Researcher: The target is a Rap1a/Tai family immunity protein from Lamprocystis, possibly just one domain of it.

Target sequence: MSPTIRSSALATALIAVMSLSAPASAVDDSSFNYETTKDLLAVCAAGMDAQAQVAAAFGCRAFIEATVQYHDAISDRKKLKRLICYPKGATIAGARDVFLAWGQKNADNTKQMNELPVVGLVRSLAQAYPCR

Starting nanobody, numbered sequentially along the chain: QVQLQESGGGLVQAGGSLRLSCAASGSISDNYLGTWYRQAPGKQREWVATMYVDGDGSYASSVEGRFTLSRDNAKNTVYLQMNSLKPEDTAVYYCNLIVDGGSYWGQGTQVTVSS

Computed backbone of the complex, before any changes:
């Protein structure tokens, strides 16, 4: 229950340390609603520290795994043109890191950041691993 | 299997320069993406800079203008030139390479900037 209300005493010290170049990716409960690409980027960025951010690490991996499995399954069953052609040996961690790098480059693109998370994720992976 | 070796860290006075290297062993394609992160004690890992496959670079606002990415594809190495170093740049710096769909990390190299 608990420790959410007591942060006021520590806030003054943190304000003095924080500059305007924000550690913008403070993940919170609303990020785990996965409403936007920005939400998934925040979860995946926090999840790089899996020991300190277990929920974010599992959430990011699970989201990417589900997206990859669905894309592959639908492409195979419906004979749809694939959007993503992974190299042999590609990993979920590789996909996460591609997505994070794409997010850094596109952080100011408000339209893309507000798209559904799966849209941003697929866009980043299709750019990194185009078919052809 | 790709293995990364980071080097070039050390102790330097404020205003000084260091060049970090991230060298990949083994035979890899030239199509790799390199990212530098850093982590100070008690803080979350912070993105510093990314070099994309086309050679374009993006930088965190805290380092833009002071840090420069480059690479040498013949040596499979990404470099981070760090100029005008400040005490707040003190951290362990980690290299992440994404090559052939795999994600690889170095062990980290300590950078300490004294005033």
């Amino acid at each position: 229950m608990s420790p959410t209300i007591r942060s006021s005493a520590l806030a003054t010290a943190l304000i003095a340390v924080m500059s305007l170049s924000a550690p913008a990716s403070a993940v919170d409960d609303s990020s785990f609603n996965y409403e936007t690409t920005k939400d998934l980027l925040a979860v995946c960025a926090a999840g790089m520290d899996a020991q300190a951010q277990v929920a974010a690490a599992f959430g990011c991996r699970a989201f990417i795994e589900a997206t990859v499995q669905y894309h592959d399954a639908i492409s195979d069953r419906k004979k749809l043109k694939r959007l993503i052609c992974y190299p042999k040996g590609a990993t979920i961690a590789g996909a996460r890191d591609v997505f994070l790098a794409w997010g850094q480059k596109n952080a100011d693109n408000t339209k893309q950041m507000n798209e559904l998370p799966v849209v941003g994720l697929v866009r980043s992976l299709a750019q990194a691993y185009p078919c052809r | 299997q790709v293995q990364l070796q980071e080097s070039g860290g050390g102790l330097v006075q404020a205003g000084g320069s260091l060049r970090l290297s991230c060298a990949a062993s083994g035979s890899i394609s030239d199509n790799y993406l390199g990212t530098w992160y850093r982590q100070a004690p008690g803080k979350q890992r912070e993105w510093v800079a990314t070099m994309y496959v086309d050679g374009d670079g993006s930088y965190a606002s805290s380092v833009e203008g002071r840090f420069t990415l480059s690479r040498d594809n013949a040596k499979n190495t990404v470099y981070l030139q760090m100029n005008s170093l400040k005490p707040e740049d003190t951290a362990v710096y980690y290299c992440n390479l994404i090559v052939d769909g795999g994600s690889y990390w170095g062990q980290g190299t300590q950078v300490t900037v004294s005033s």

Modeller: The structures are computed, so every effect on binding is a prediction rather than a measurement.

Researcher: Say we engineer Asp100→Arg into the binder's CDR3. Gain, loss, or no real change in binding?

Modeller: A large predicted loss. Asp100 lightly touches the target loop from Pro87 to Ala90, whereas the arginine variant cannot be placed reliably on the target. A long, positive side chain may be unwelcome near target Lys88. Asp100 stays.

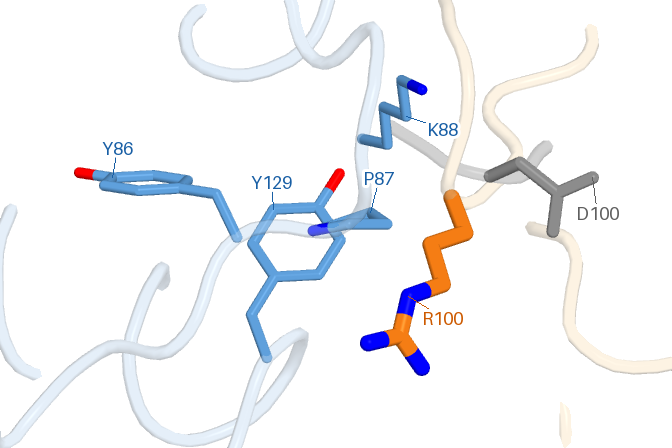
Asp100→Arg overlaid on the earlier pose near target Tyr86, Pro87, Lys88 and Tyr129, with the old side chain gray, the new one orange and target residues blue. Throughout, dashed lines are the polar contacts of just the one model drawn; some don't hold up in repeat predictions, and the text doesn't count them.

Researcher: Which direction does binding move with Gly57→Ile in CDR2?

Modeller: Sharply upward in the prediction, making this the best design so far. Neither residue makes steady contact with the target, but elsewhere binder Arg45 now packs against target Met48, and binder Trp105 hydrogen-bonds to target Asp97. The effect looks indirect, perhaps through stiffening CDR2.

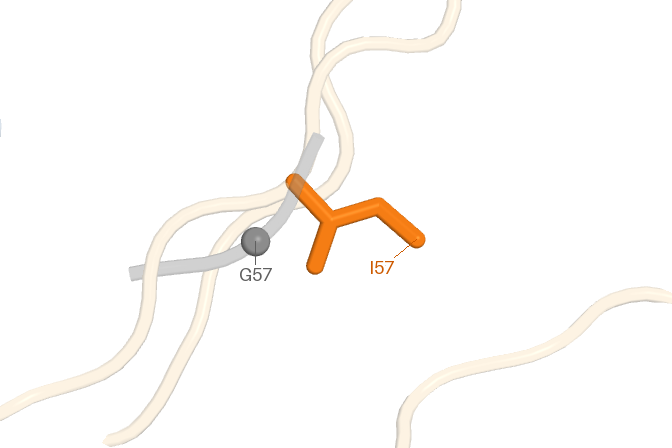
Gly57→Ile, with no target residue close enough to draw.

Researcher: What happens when the binder carries Val53→Ile, Ile57→Gly, Asp100→Asn and Gly102→Val?

Modeller: Predicted binding deteriorates, so none is kept. Binder position 100 loses its backbone hydrogen bonds to target Gly89 and Ala90. The Arg45 contact also goes, as does the salt bridge from binder Asp56 to target Lys105. Undoing Ile57 is a suspect, but the mutations can't be separated here.

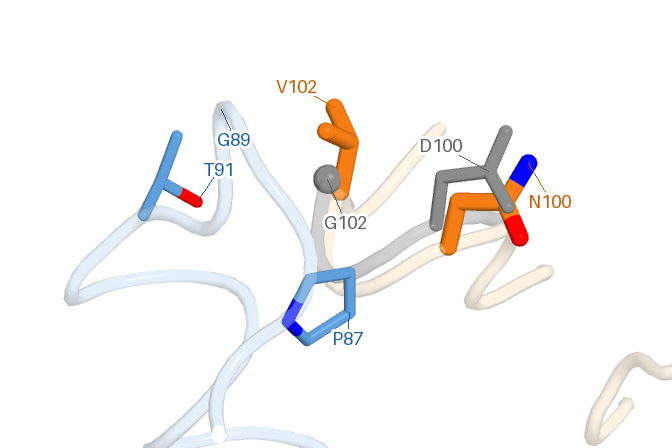
Asp100→Asn and Gly102→Val beside target Pro87, Gly89 and Thr91.

Researcher: Is Ile98→Val in CDR3 something I'd regret ordering, binding-wise?

Modeller: No, it is predicted to improve binding, and it carries forward. Isoleucine packs against target Asp97 and Val98, while the shorter valine only grazes them, along with Gly94 and Tyr129. Binder Asn96 replaces Trp105 in hydrogen-bonding to Asp97. Less bulk may let CDR3 settle better against this helix.

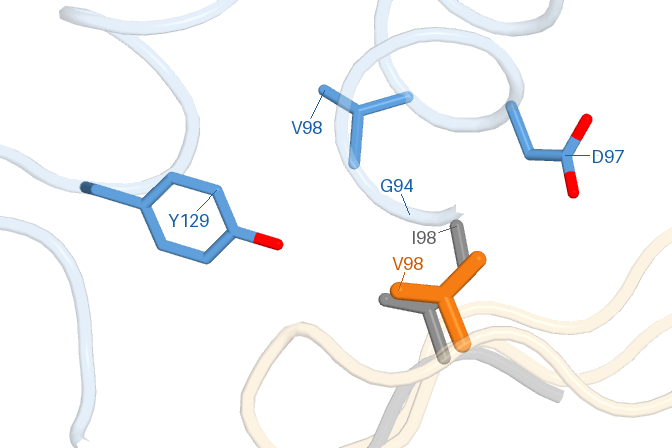
Ile98→Val facing target Gly94, Asp97, Val98 and Tyr129.

Researcher: Suppose we put Gly34→Ala into CDR1. Gain, loss, or no real change?

Modeller: No real change is predicted. Neither residue holds a contact with the target, and the added methyl group seems simply to be tolerated. Gly34 stays for this round.

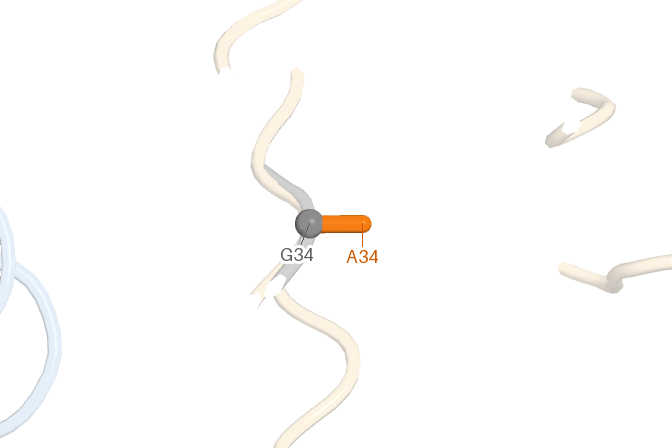
Gly34→Ala, with no target residue within drawing range.

Researcher: Which way does binding move with Tyr52→Phe in CDR2?

Modeller: Nowhere; the prediction stays about flat, so it isn't adopted. Tyrosine packs against target Ala101 and Lys105 and hydrogen-bonds to the Ala101 backbone. Phenylalanine gives up that bond but also reaches target Trp102. Binder Thr50, Ser58 and Val98 gain packing while Arg45 loses it, so the trades may cancel.

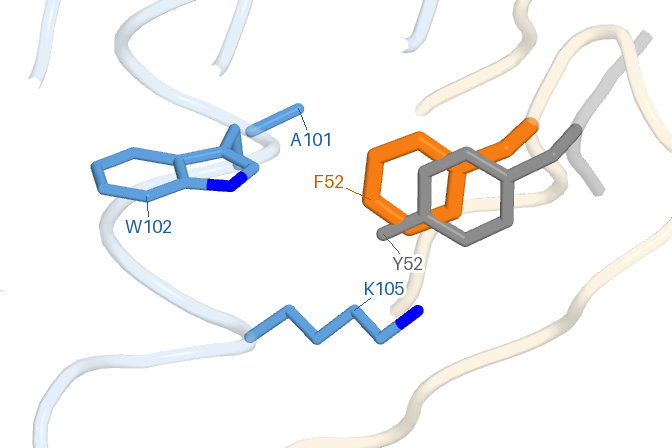
Tyr52→Phe against target Ala101, Trp102 and Lys105.

Researcher: What happens with Asn31→Asp, Gly34→Ala, Val53→Thr and Gly102→Thr together?

Modeller: Modelled binding stays about level, and the best design so far stands. The first three positions have no steady target contact before or after. Binder Thr102 hydrogen-bonds to the backbone of target Gly89, which glycine only brushes, but the set shows no net benefit.

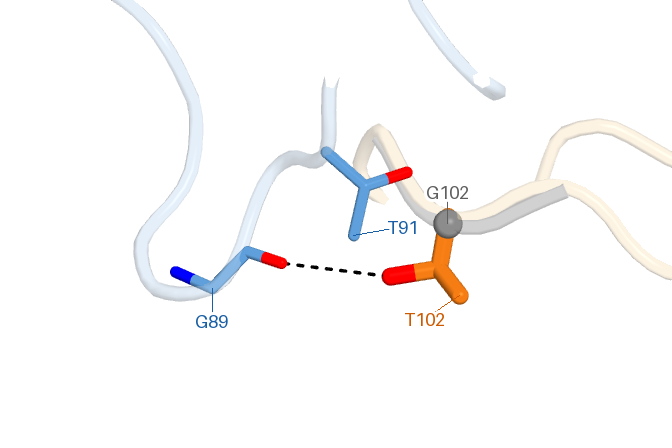
Gly102→Thr beside target Gly89 and Thr91.

Researcher: Would I regret ordering Gly101→Pro in CDR3?

Modeller: Probably; predicted binding gets much worse, and glycine stays. Its backbone hydrogen-bonds to the backbone of target Thr91, while proline merely grazes Gly89 and Thr91. Binder Asp100 gains packing on target Pro87, but Ser103 loses target Ala93. Proline lacks an amide hydrogen and restricts the backbone, which could explain the broken pairing.

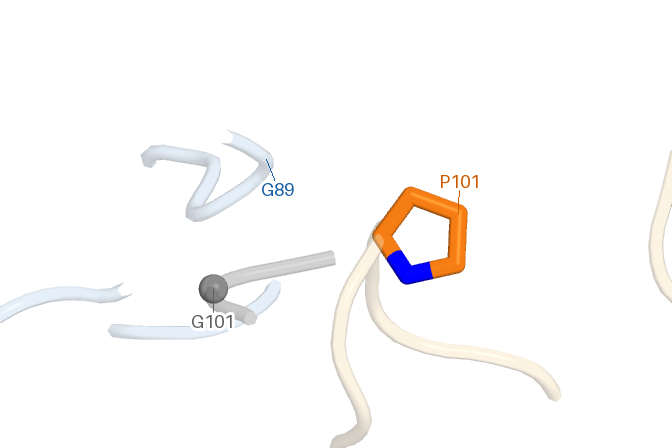
Gly101→Pro near target Gly89, with the old binder overlaid on the new pose.

Researcher: Say we combine Gly34→Ala, Tyr52→Phe, Val53→Leu and Gly102→Val. Gain, loss, or no real change?

Modeller: A predicted gain, and all four enter the best design so far. Binder Leu53 packs against target Ala128 and Tyr129, where valine makes no steady contact. Phe52 again trades its hydrogen bond for target Trp102, Ala34 has no steady contact, and Val102 only skims the target loop. Ala34 and Phe52 are each neutral alone, so leucine's longer hydrophobic reach is a plausible contributor, though no variant isolates it.

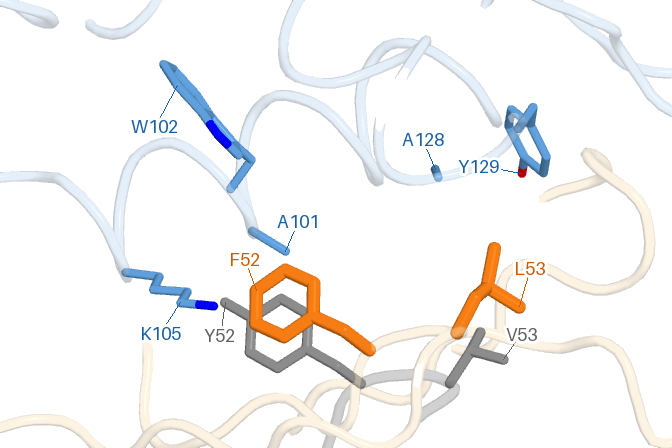
Tyr52→Phe and Val53→Leu with target Ala101, Trp102, Lys105, Ala128 and Tyr129.

Researcher: Which direction does binding move with Thr50→Phe in CDR2?

Modeller: Steeply downward in the prediction, so threonine stays. It packs against target Ala101, and phenylalanine extends that to Gln104 and Lys105. However, binder Phe52 shifts toward target Val98 and Gln127, and both it and Ser58 lose their packing on Lys105. The new ring seems to crowd its neighbours out of place.

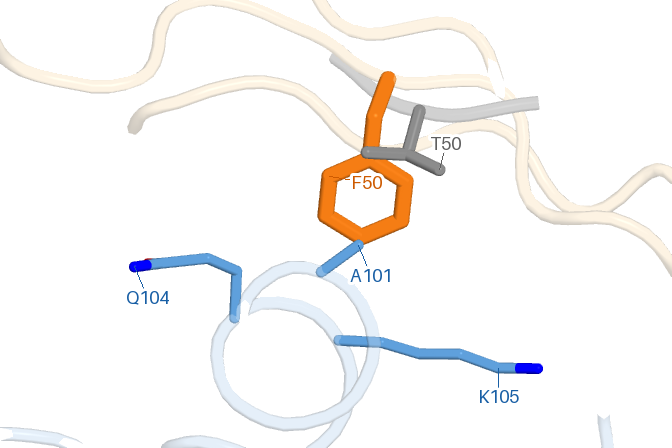
Thr50→Phe against target Ala101, Gln104 and Lys105.

Researcher: What happens when the binder carries Gly101→Thr?

Modeller: Binding is expected to deteriorate, so it is dropped. Threonine packs against target Pro87, Ala90 and Tyr129, hydrogen-bonds to the Ala90 backbone and retains a bond to Thr91. Yet glycine's backbone-to-backbone pairing with Thr91 is gone. A branched side chain may hinder the shape this loop needs.

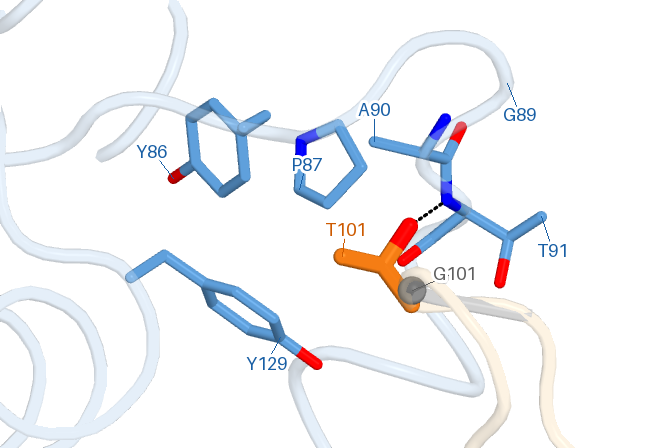
Gly101→Thr among target Tyr86, Pro87, Gly89, Ala90, Thr91 and Tyr129.

Researcher: Is Val98→Leu in the binder an order I'd regret?

Modeller: Probably; modelled binding gets far worse, and valine stays. Both residues pack against target Gly94 and Val98, but with leucine the surroundings loosen. Binder Leu33 loses target Val98, Ser103 loses Ala93, and Trp105 loses the hydrogen bond it makes to Asp97 in the best design so far. As with isoleucine, the larger side chain may prop the surfaces apart.

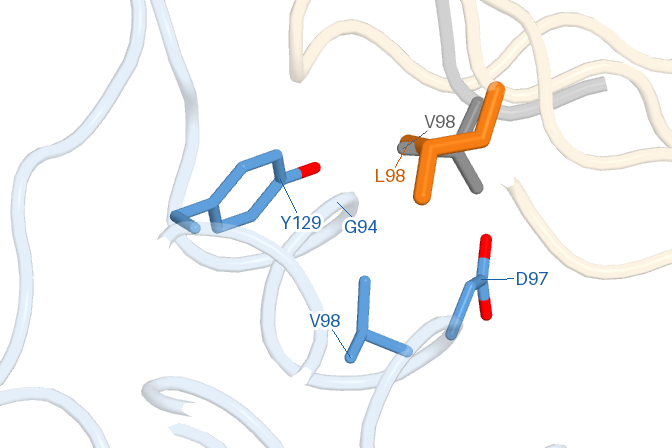
Binder Val98→Leu facing target Gly94, Asp97, Val98 and Tyr129.

Researcher: Suppose we engineer in Gly101→Ile. Gain, loss, or no real change?

Modeller: A predicted loss, so glycine remains. Isoleucine keeps the hydrogen bonds to target Thr91, adds one to Tyr129, and packs against Tyr86, Pro87, Ala90, Gly94, Ala95 and Tyr129. Those contacts don't explain the decline. Since proline and threonine also fare worse, glycine's flexibility or small size may matter more than extra packing.

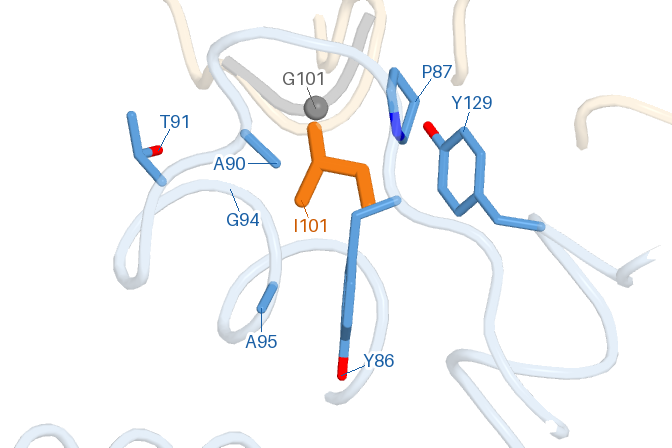
Gly101→Ile among target Tyr86, Pro87, Ala90, Thr91, Gly94, Ala95 and Tyr129.

Researcher: Where does binding go with Ala34→Gly, Phe52→Tyr, Leu53→Val and Val98→Ile?

Modeller: Downward in the prediction, so these reversions are discarded. Binder position 53 loses target Ala128 and Tyr129, and residue 52 leaves Ala101, Trp102 and Lys105 for Gln127 and Ala128. Binder Ile98 packs on target Asp97 instead of Gly94. The decline fits the earlier preference for valine there, though the blame can't be divided.

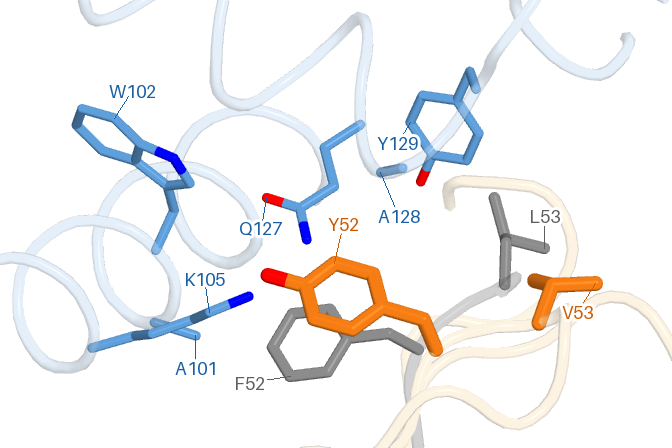
Phe52→Tyr and Leu53→Val with target Ala101, Trp102, Lys105, Gln127, Ala128 and Tyr129.

Researcher: What happens to binding with Asp100→Glu?

Modeller: It is expected to stay about level, and aspartate is retained. Both residues lightly touch target Pro87, Lys88 and Ala90. Unlike arginine, glutamate preserves the negative charge, which may be why its extra length is tolerated.

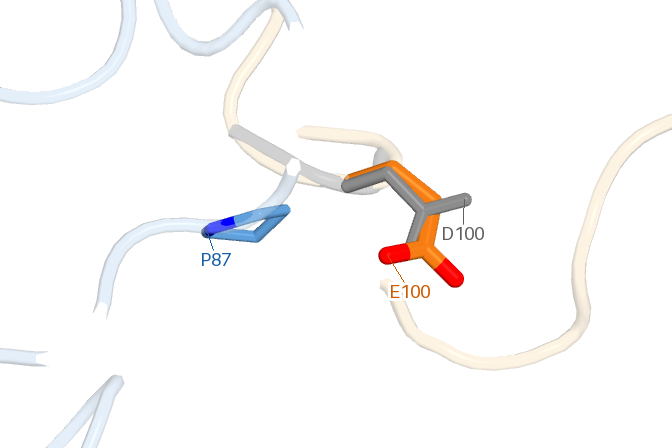
Asp100→Glu beside target Pro87.

Researcher: Would I regret ordering Phe52→Val, Asp56→Phe, Asn96→Lys and Ser103→Tyr together?

Modeller: Probably; predicted binding gets far worse, with no dependable pose, and none is kept. The mutations replace the ring against target Ala101 and Trp102, the salt-bridge partner of Lys105, and the small polar residues touching Asp97. Any of those could matter.

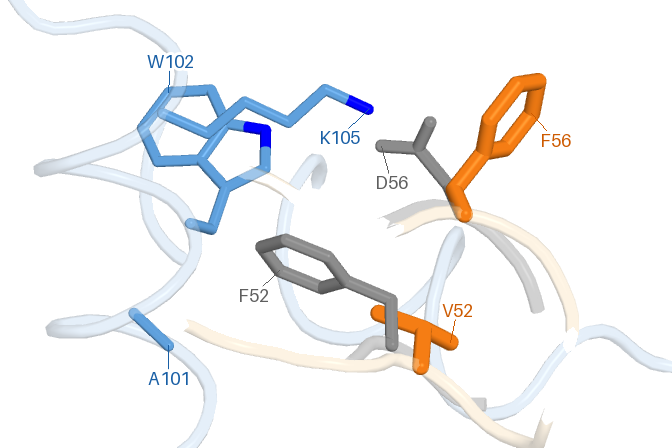
Asp56→Phe and Phe52→Val overlaid on the earlier pose near target Ala101, Trp102 and Lys105.

Researcher: Which design is best overall?

Modeller: The one carrying Gly34→Ala, Tyr52→Phe, Val53→Leu, Gly57→Ile, Ile98→Val and Gly102→Val. It is predicted to bind far better than the start, with a confidently modelled interface.

Final sequence: QVQLQESGGGLVQAGGSLRLSCAASGSISDNYLATWYRQAPGKQREWVATMFLDGDISYASSVEGRFTLSRDNAKNTVYLQMNSLKPEDTAVYYCNLVVDGVSYWGQGTQVTVSS

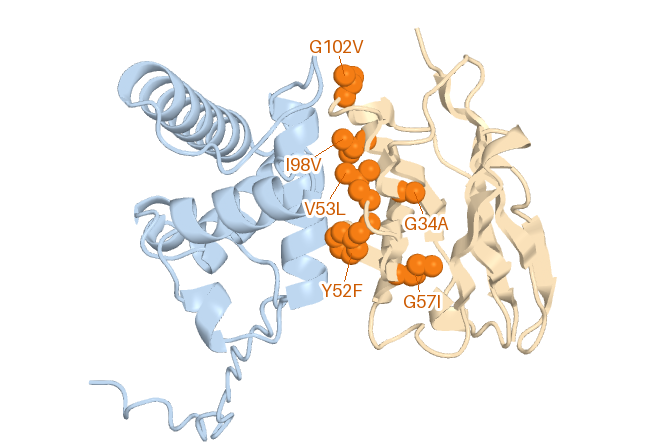
The whole final complex, with the target pale blue, the binder pale orange and side chains that differ from the start as orange spheres.

Researcher: So what does this target want from a binder?

Modeller: The predictions favor a close fit along the target helix from Ala93 to Lys105. That means compact binder side chains at 50 and 98, threonine and valine, and an aromatic ring at 52. The best design also has Asp56 pairing with target Lys105, small polar Asn96 and Ser103 beside Asp97, and hydrophobic Leu53 reaching Ala128 and Tyr129, though these aren't tested singly. Binder framework residues Tyr37, Arg45 and Trp105 cover target Met48, while Trp47 meets Gln104.

They also favor isoleucine at binder position 57, despite its lack of direct contact, an acidic residue at 100, and glycine at 101, pairing with the backbone of target Thr91. They disfavor arginine at 100, extra bulk at 50 or 98, and proline or branched side chains at 101, even where the replacement touches more of the target.